# Fitting a helical minibinder to a bacterial deacetylase

A tryptophan sits among the strands of UDP-3-O-acyl-N-acetylglucosamine deacetylase, offering its broad ring to an approaching protein. This bacterial enzyme was the target for a 94-residue minibinder that laid its second and third helices across those strands. Nothing was tested at the bench: all structures and effects on binding were predicted by a model.

Target sequence: MTTILSENEINGICLMDGRECTVKITPSHRKGIYFYPDNSDIEVKACLDNVISTLHCTVLGRQDKQVRVVEHFMAACAFAGIDSLNVYMNSAELPILDGSALKWIEVFKKAGIQQKIDTQFISILEPINLTSSNAELVMLPSDNFKVSYYVNFDHPDLQEKWYTWDAAGDNNEIIEARTFGYLKDLEKFQQAGFALGVNIDNTIGLTETGFTTELRSIDEPIKHKILDLIGDLRLLEINPLHLKAHIVAREAGHKTHVEFAKVIQKYMEGKSCQQVKK

Starting binder: LAGMTPKQVLREIRRILDQIQDAIDNGNKDIPRVVQLVSNAVDAGIAFPAAMRRRRAAGVSIDSPESVADRREARALTRRLFRLPREFIELMRQ

Folding the sequences together gives this model.
Amino acid sequence: MTTILSENEINGICLMDGRECTVKITPSHRKGIYFYPDNSDIEVKACLDNVISTLHCTVLGRQDKQVRVVEHFMAACAFAGIDSLNVYMNSAELPILDGSALKWIEVFKKAGIQQKIDTQFISILEPINLTSSNAELVMLPSDNFKVSYYVNFDHPDLQEKWYTWDAAGDNNEIIEARTFGYLKDLEKFQQAGFALGVNIDNTIGLTETGFTTELRSIDEPIKHKILDLIGDLRLLEINPLHLKAHIVAREAGHKTHVEFAKVIQKYMEGKSCQQVKK
Amino acid sequence: LAGMTPKQVLREIRRILDQIQDAIDNGNKDIPRVVQLVSNAVDAGIAFPAAMRRRRAAGVSIDSPESVADRREARALTRRLFRLPREFIELMRQ
């Protein structure tokens, strides 16, 4: 088990409802990431069975409680190697911070991360896939975790474009990749009650030919899709960075990331699935 | 792939995808070979936008008939790149 050494706290603005949220993280003596939203004692575990929505963000729920926008936090857990944590919130939504996993990892490092060398990697024996909606995902056997992500956004710099990332290399550009959206759609979303916390400090706006802010790196929005994939796959209750697999994705999102996690879960559920696929 | 024209990149992608297609058509369930071919096709697909940028820098409009046709073929090859692994997985289930 890998947890934090001491508690830590952070405040920020929630992306969807625009309100301020305070989050306190504490060490845990049990495996799993557990959320306690709305100052409640209702426990919402980070797992696939608790996913209740993938519209615009990934939402966990149990009983009458929700935890919204979990994907960047969960990706930070994957990169930090944290598998055991308590997360107390005074809201139903996690703060967006800078729109990436970067600030969450800084919060974990300030709390101190208990490191273990007991890392087990998971191999797959054959390809698996998902075709759903307008998305396609393929997982191939590989020596280490690797993602190739194809996007076709309505933007000249992000049209019909691939990005490949290898977890054996440098991870910083994925960790710091901020969320994004089309600037032309922002007013409509806000009139509908979404994206009330969006600003230039937490979200990249896509304009017709450029961006509302300077990118941290070339192709940052594609890198953010990879960050979201890692966060959504972390709901498998394994660290996706420990998969010996190459994931190839086309025009996917939270819905199809979570659907694909369920396909991966089924594949991993025992020798009968392996024996059939041999 | 460095320095290749857009058409040369597209030809390389097609050549790789044709090898995957041949494996499927012949009932060949060679997982390591198909995995390597898919990886190679993805790498070649990454080279296409760079090749198109070099053409633009050389003075050819992105709206030229040649550039429009090449992007259209690239989209078709990308769809095929995802279709062939699905068909291979279906072959393995037979």
């Amino acid at each position: 088990m890998t947890t934090i050494l001491s508690e830590n706290e952070i405040n920020g603005i929630c992306l969807m409802d625009g309100r301020e949220c305070t989050v306190k993280i504490t060490p845990s003596h049990r495996k799993g990431i557990y959320f306690y939203p709305d100052n409640s004692d209702i426990e919402v575990k980070a797992c696939l069975d608790n996913v209740i929505s993938t519209l615009h963000c990934t939402v966990l729920g149990r009983q009458d409680k929700q935890v919204r926008v979990v994907e960047h936090f969960m990706a930070a857990c994957a990169f930090a190697g944290i598998d055991s944590l308590n997360v107390y919130m005074n809201s139903a939504e996690l703060p967006i911070l800078d729109g990436s996993a970067l600030k969450w990892i800084e919060v974990f490092k300030k709390a101190g991360i208990q490191q273990k060398i007991d890392t087990q990697f998971i191999s797959i024996l054959e390809p698996i896939n998902l075709t759903s909606s307008n998305a396609e995902l393929v997982m191939l056997p590989s020596d280490n975790f690797k993602v190739s992500y194809y996007v076709n956004f309505d933007h000249p710099d992000l049209q019909e474009k691939w990005y490949t990332w290898d977890a054996a290399g440098d991870n910083n550009e994925i960790i710091e990749a901020r969320t994004f959206g089309y600037l032309k759609d922002l007013e409509k979303f806000q009139q509908a009650g979404f994206a009330l916390g969006v600003n230039i400090d937490n979200t990249i706006g896509l304009t017709e030919t450029g961006f509302t802010t300077e990118l941290r790196s070339i192709d940052e929005p594609i890198k953010h899709k990879i960050l979201d994939l890692i966060g959504d796959l972390r709901l498998l209750e394994i660290n996706p960075l420990h998969l010996k697999a190459h994931i190839v994705a086309r025009e996917a999102g939270h819905k199809t990331h979570v659907e694909f996690a369920k396909v991966i879960q089924k594949y991993m559920e025992g020798k009968s699935c392996q024996q059939v696929k041999k | 792939l460095a320095g290749m024209t857009p058409k040369q990149v597209l030809r390389e992608i097609r050549r790789i995808l044709d090898q995957i297609q041949d494996a499927i058509d012949n009932g060949n369930k060679d997982i390591p070979r198909v995995v390597q071919l898919v990886s190679n096709a993805v790498d070649a697909g990454i080279a296409f936008p760079a090749a198109m940028r070099r053409r633009r820098a050389a003075g050819v409009s992105i709206d030229s008939p040649e550039s429009v046709a090449d992007r259209r073929e690239a989209r078709a090859l990308t769809r095929r790149l995802f279709r062939l692994p699905r068909e291979f997985i279906e072959l393995m289930r037979q």

## Around the tryptophan

The first mutant combined R71Q and F82Y on binder helix 3. Arg71 had only grazed the target's Glu160, whereas Phe82 had nestled among Glu136, Trp162, Val248, Ala249 and Arg250. The modelled interface deteriorated sharply, and the starting design remained the running best. The mutant could not be placed reliably on the target. Tyrosine's hydroxyl may have been hard to accommodate, though the two changes were not separated.

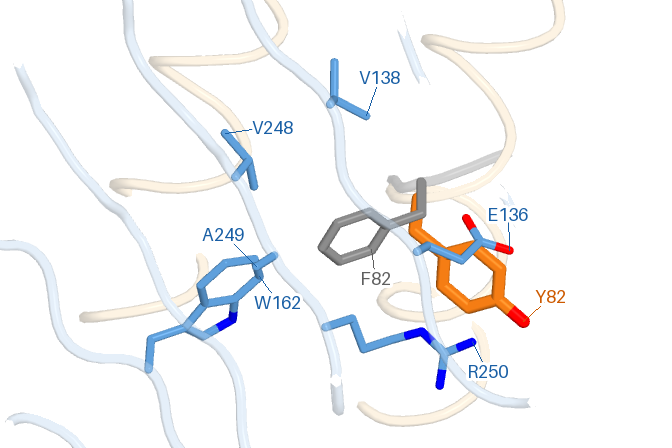
F82Y laid onto the earlier design's pose, with the old side chain gray, the new one orange and target residues, including Trp162, Val248 and Arg250, blue. The close-ups each come from a single predicted structure, whose polar contacts are dashed; the discussion ignores those that don't recur across predictions.

Next came T78S and F82M, changing the same phenylalanine and a threonine one turn away that rested on the target's Tyr150. Predicted binding was essentially unchanged, and neither change was kept. Ser78 still met Tyr150 and added a hydrogen bond to the target's Arg250, while Met82 left Trp162 and Ala249 for Leu137 and Val138. Flexible methionine may have found an alternative fit, or the new bond may have offset a loss.

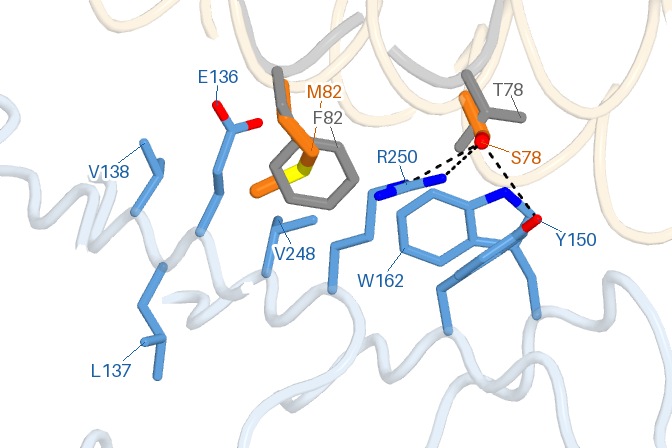
F82M and T78S with target residues including Val138, Tyr150, Trp162 and Arg250.

I46T, on helix 2, was paired with F82L, altering two binder residues that leaned on the target's Trp162. Together they were predicted to diminish binding greatly. Both replacements still reached the tryptophan, although Leu82 lost the target's Ala249. Smaller side chains, one of them polar, probably covered this greasy patch less well.

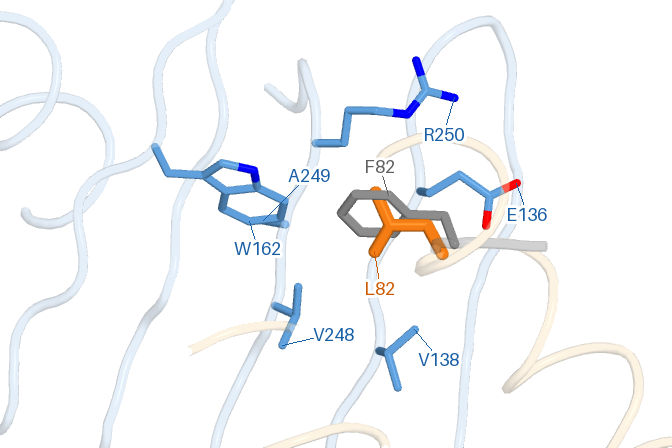
F82L, from the mutant carrying I46T, beside the target's Trp162, Val248 and Ala249.

A related mutant changed the same two neighbours of the tryptophan through I46N and F82L. Here too the modelled interface deteriorated badly. Asn46 stayed against Trp162, but Leu82 held only Trp162 and Arg250, and helix 2 lost its contacts with the target's Glu126 and Pro141. A polar amide and a missing aromatic ring could each have loosened the fit.

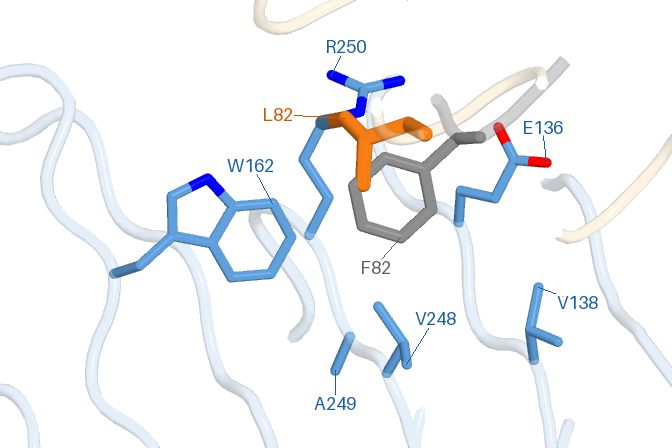
F82L, from the mutant carrying I46N, with the target's Glu136, Trp162 and Arg250.

V42I enlarged a helix 2 valine that lay against the target's Trp162 and Val248. The modelled interface held about level, so valine stayed. Ile42 also reached the target's Ser148, while farther along the helix, contact with Pro127 was gained and contact with Pro141 lost. There seemed to be room for another carbon, but little reward for it.

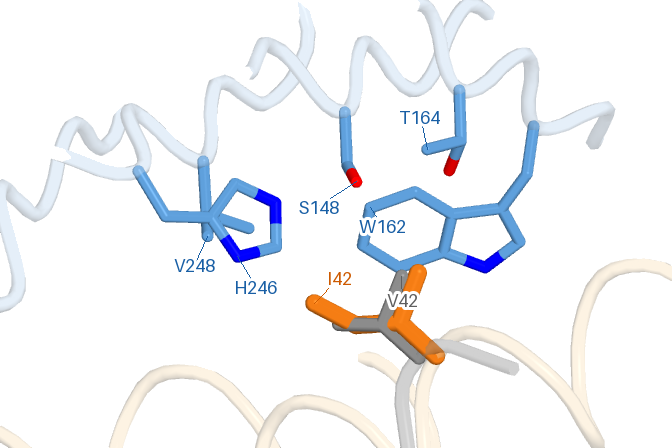
V42I near the target's Ser148, Trp162 and Val248.

## Along helix 3 and its helix 2 neighbours

R75A and R86F replaced two binder arginines. Arg75 had formed a salt bridge with the target's Glu160, and Arg86 had paired with Glu136 while touching Asn129. The mutant was predicted to diminish binding severely. Ala75 made no lasting contact, and Phe86 retained only Asn129. Losing the charge partners of these glutamates was the likely cost, though the share of each was unknown.

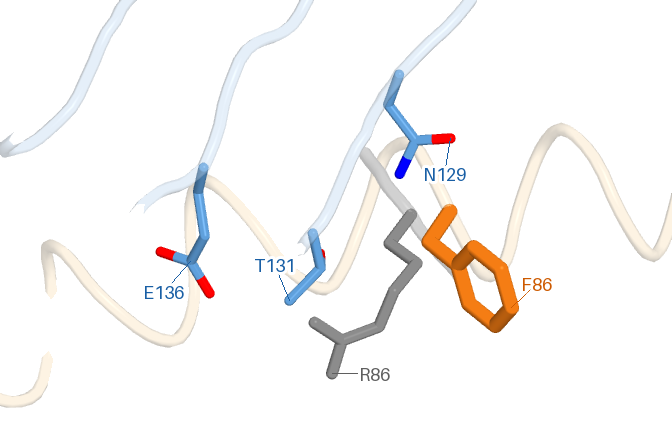
R86F beside the target's Asn129, Thr131 and Glu136.

I46V trimmed the binder isoleucine lying on Trp162, and R93F replaced an arginine at the end of helix 3 that had no steady partner. The modelled interface deteriorated. Val46 still touched the tryptophan, Phe93 merely brushed the target's Glu126, and the binder's Ile31 lost that glutamate. Thinner coverage of the tryptophan may have mattered, as may the new ring at the edge.

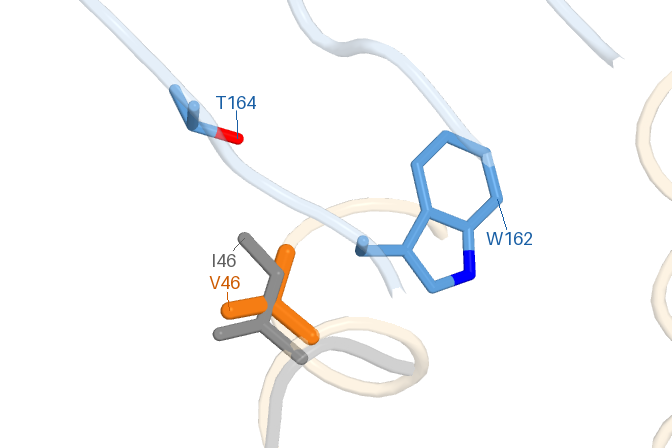
I46V with the target's Trp162 and Thr164.

R93D, made alone, reversed the charge of that same unengaged arginine. Predicted binding stayed about where it was, and the change was not carried forward. Asp93 found no steady partner either, suggesting that charge mattered little at this position.

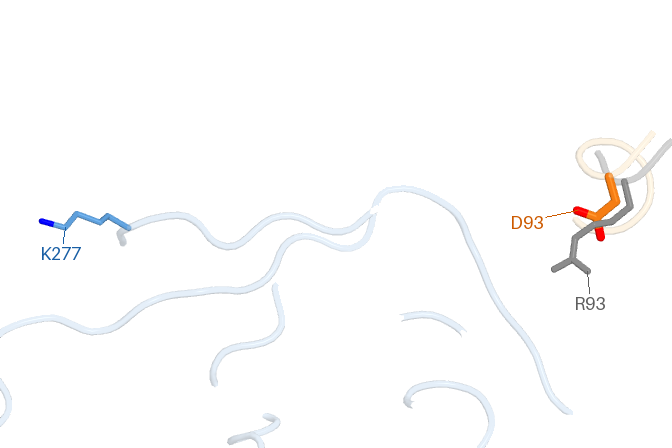
R93D with the target's Lys277.

Another mutant joined R53T to F82Y. The binder's Arg53, on helix 2, had stood near the like charge of the target's Lys161, while Phe82 occupied its niche by Trp162. The modelled interface deteriorated steeply, and no dependable binding arrangement emerged. Any relief of repulsion was apparently outweighed. Both tyrosine mutants had now behaved alike, casting suspicion on the hydroxyl without isolating it.

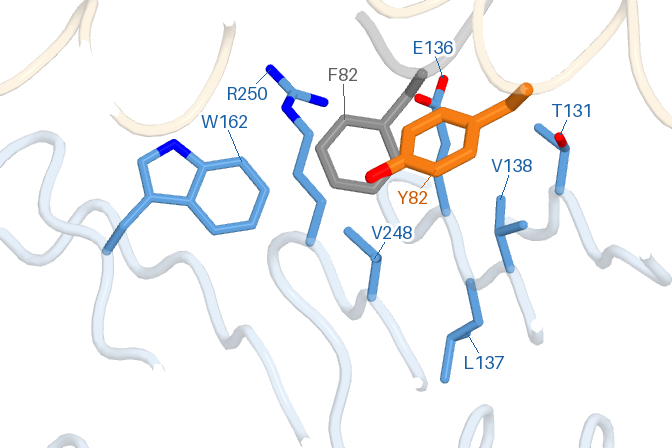
F82Y, from the mutant carrying R53T, among target residues including Glu136, Trp162 and Arg250.

F82L was then combined with R93K, changing the well-surrounded phenylalanine and the free arginine near the binder's end. This pair was predicted to diminish binding heavily. Lys93 remained unengaged, and Leu82 touched only the target's Glu136 and Arg250. Since position 93 had tolerated even a charge reversal, leucine's lost packing against Trp162, Val248 and Ala249 was the likelier cause.

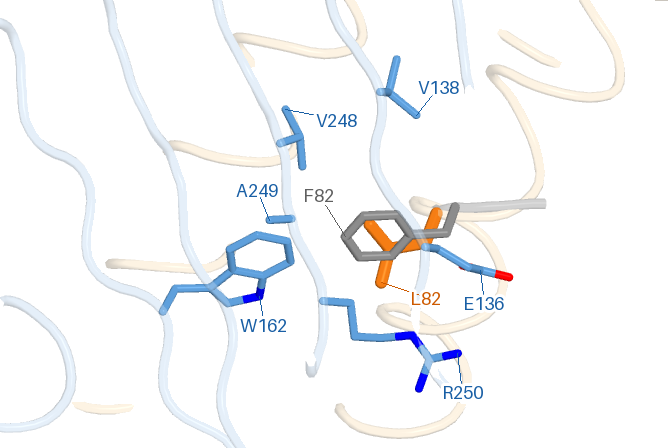
F82L, from the mutant carrying R93K, with the target's Glu136, Trp162, Val248 and Arg250.

T78D and M92G altered the binder threonine resting on Tyr150 and a methionine that skimmed the target's Glu126. The modelled interface deteriorated by a wide margin. Asp78 made only glancing contact with Tyr150, Trp162 and Arg250, and Gly92 had no steady contact. A carboxylate is costly to shield from water beside aromatic rings, and glycine tends to fray helices, so either could have contributed.

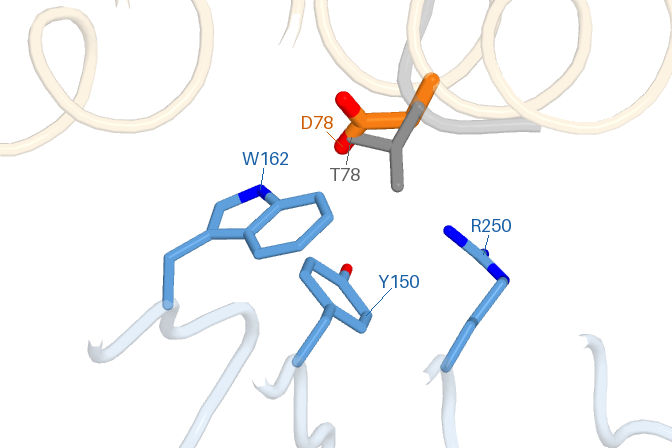
T78D near the target's Tyr150, Trp162 and Arg250.

## The margins of the interface

R33E and L37I changed two helix 2 residues with no sustained target contact. The mutant was predicted to diminish binding, leaving the starting design as the running best. Neither new side chain engaged the target, and contacts were even gained elsewhere, so the contacts did not explain the result.

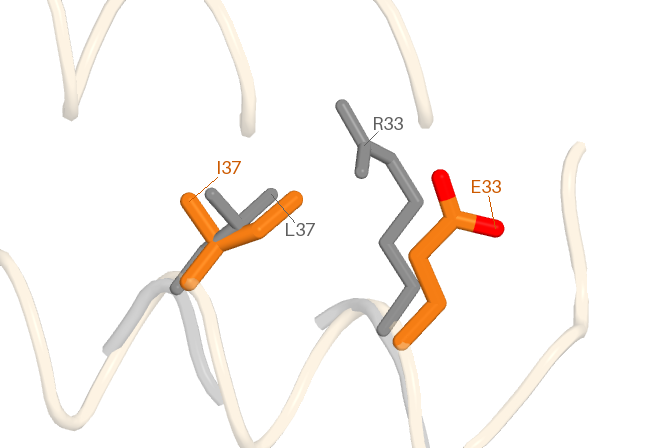
R33E and L37I, with no target residue close enough to be drawn.

A74Q lengthened a helix 3 alanine that had no steady contact with the target. The modelled interface improved, and this mutant became the running best. Gln74 hydrogen-bonded to the target's Tyr150 and lay against both it and Glu160. The binder's Arg71 also gained a salt bridge to Glu160, although its Val42 slipped off Val248. Glutamine probably spanned a gap that alanine could not, bringing an amide to a polar partner.

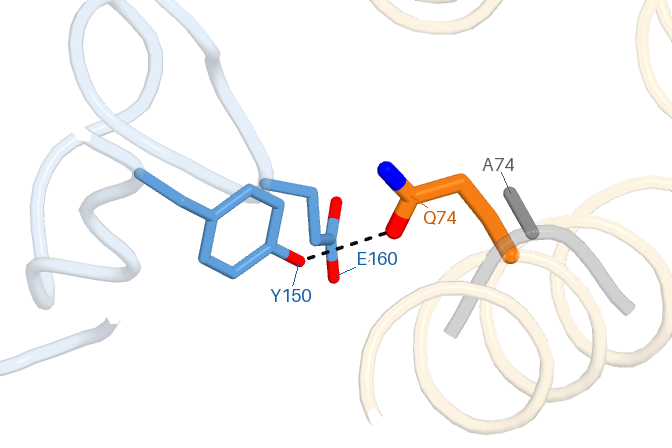
A74Q beside the target's Tyr150 and Glu160.

With Gln74 in place, V34L and P49K were made on helix 2. Val34 had lacked a steady partner, and Pro49 had rested against the target's Lys161. The pair was predicted to boost binding, and both changes entered the running best. Leu34 reached the target's Pro127, while Lys49 kept the Lys161 contact and hydrogen-bonded to the backbone of Gln159. Some packing elsewhere was traded, including the loss of Val35 against the target's Leu140. Added nonpolar contact, the new bond and removal of a helix-straining proline were all plausible contributors.

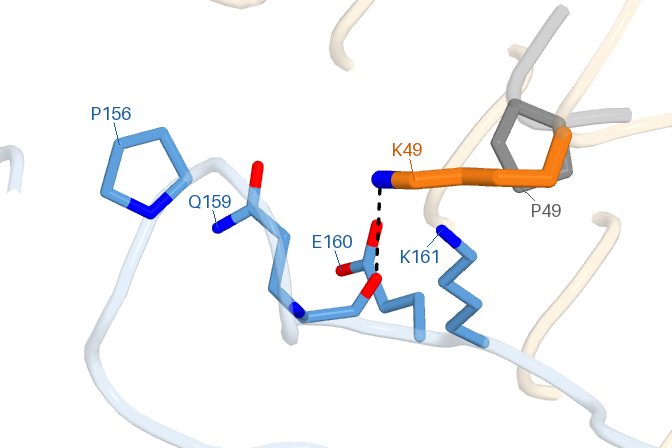
P49K with the target's Pro156, Gln159, Glu160 and Lys161.

L34N and S39A changed that new leucine on Pro127 and a helix 2 serine that lightly touched the target's Lys146. The modelled interface deteriorated drastically, and both changes were dropped. No trustworthy placement was found, so new contacts could not be read. Asparagine may have been a poor match for proline's nonpolar ring, but losing the serine hydroxyl could also have mattered.

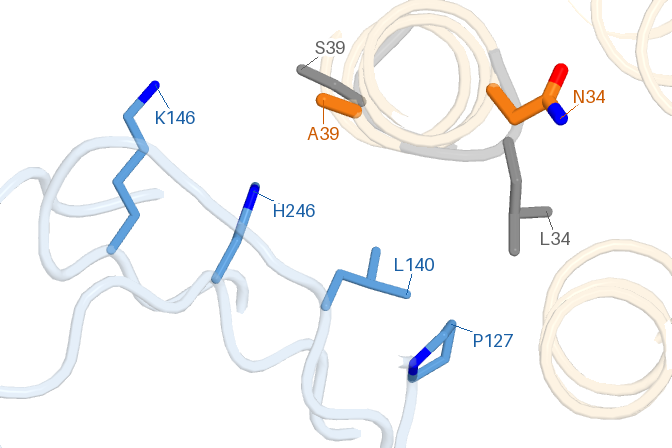
L34N and S39A with the target's Pro127, Leu140, Lys146 and His246.

## The interface as a whole

The best design overall carried V34L, P49K and A74Q. Together these changes were predicted to boost binding greatly over the start, and the interface was modelled with confidence.

Final binder: LAGMTPKQVLREIRRILDQIQDAIDNGNKDIPRLVQLVSNAVDAGIAFKAAMRRRRAAGVSIDSPESVADRREQRALTRRLFRLPREFIELMRQ

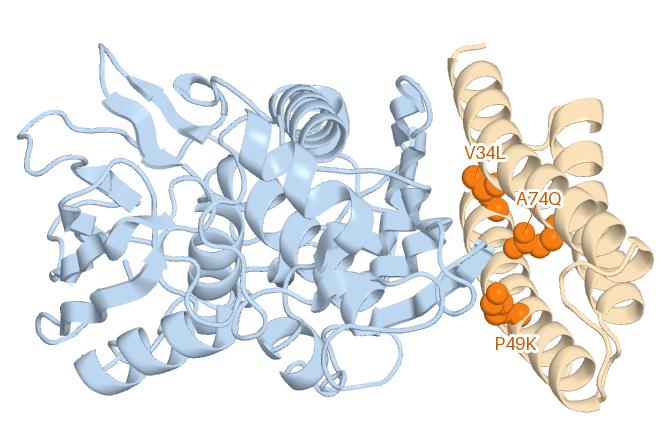
The whole final complex, with the target pale blue, the binder pale orange and the side chains that differ from the start as orange spheres.

The predictions favored a nonpolar centre over the target's Trp162, built from the binder's Val42, Ile46, Leu81 and Phe82. Isoleucine was tolerated at 42, as was methionine at 82 alongside Ser78. Toward the target's Pro127, they favored hydrophobic side chains, with Ile31, Leu34 and Ile89 covering that edge.

Around this centre, the favored design used long polar side chains: Gln74 for the target's Tyr150, Lys49 for the Gln159 backbone, Arg71 and Arg75 for Glu160, and Arg86 for Asn129 and Thr131. The warnings all came from paired changes and were therefore less certain. The predictions argued against tyrosine or leucine at binder position 82, smaller or polar residues at 46, aspartate at 78, asparagine at 34, and stripping away the arginines at 75 and 86.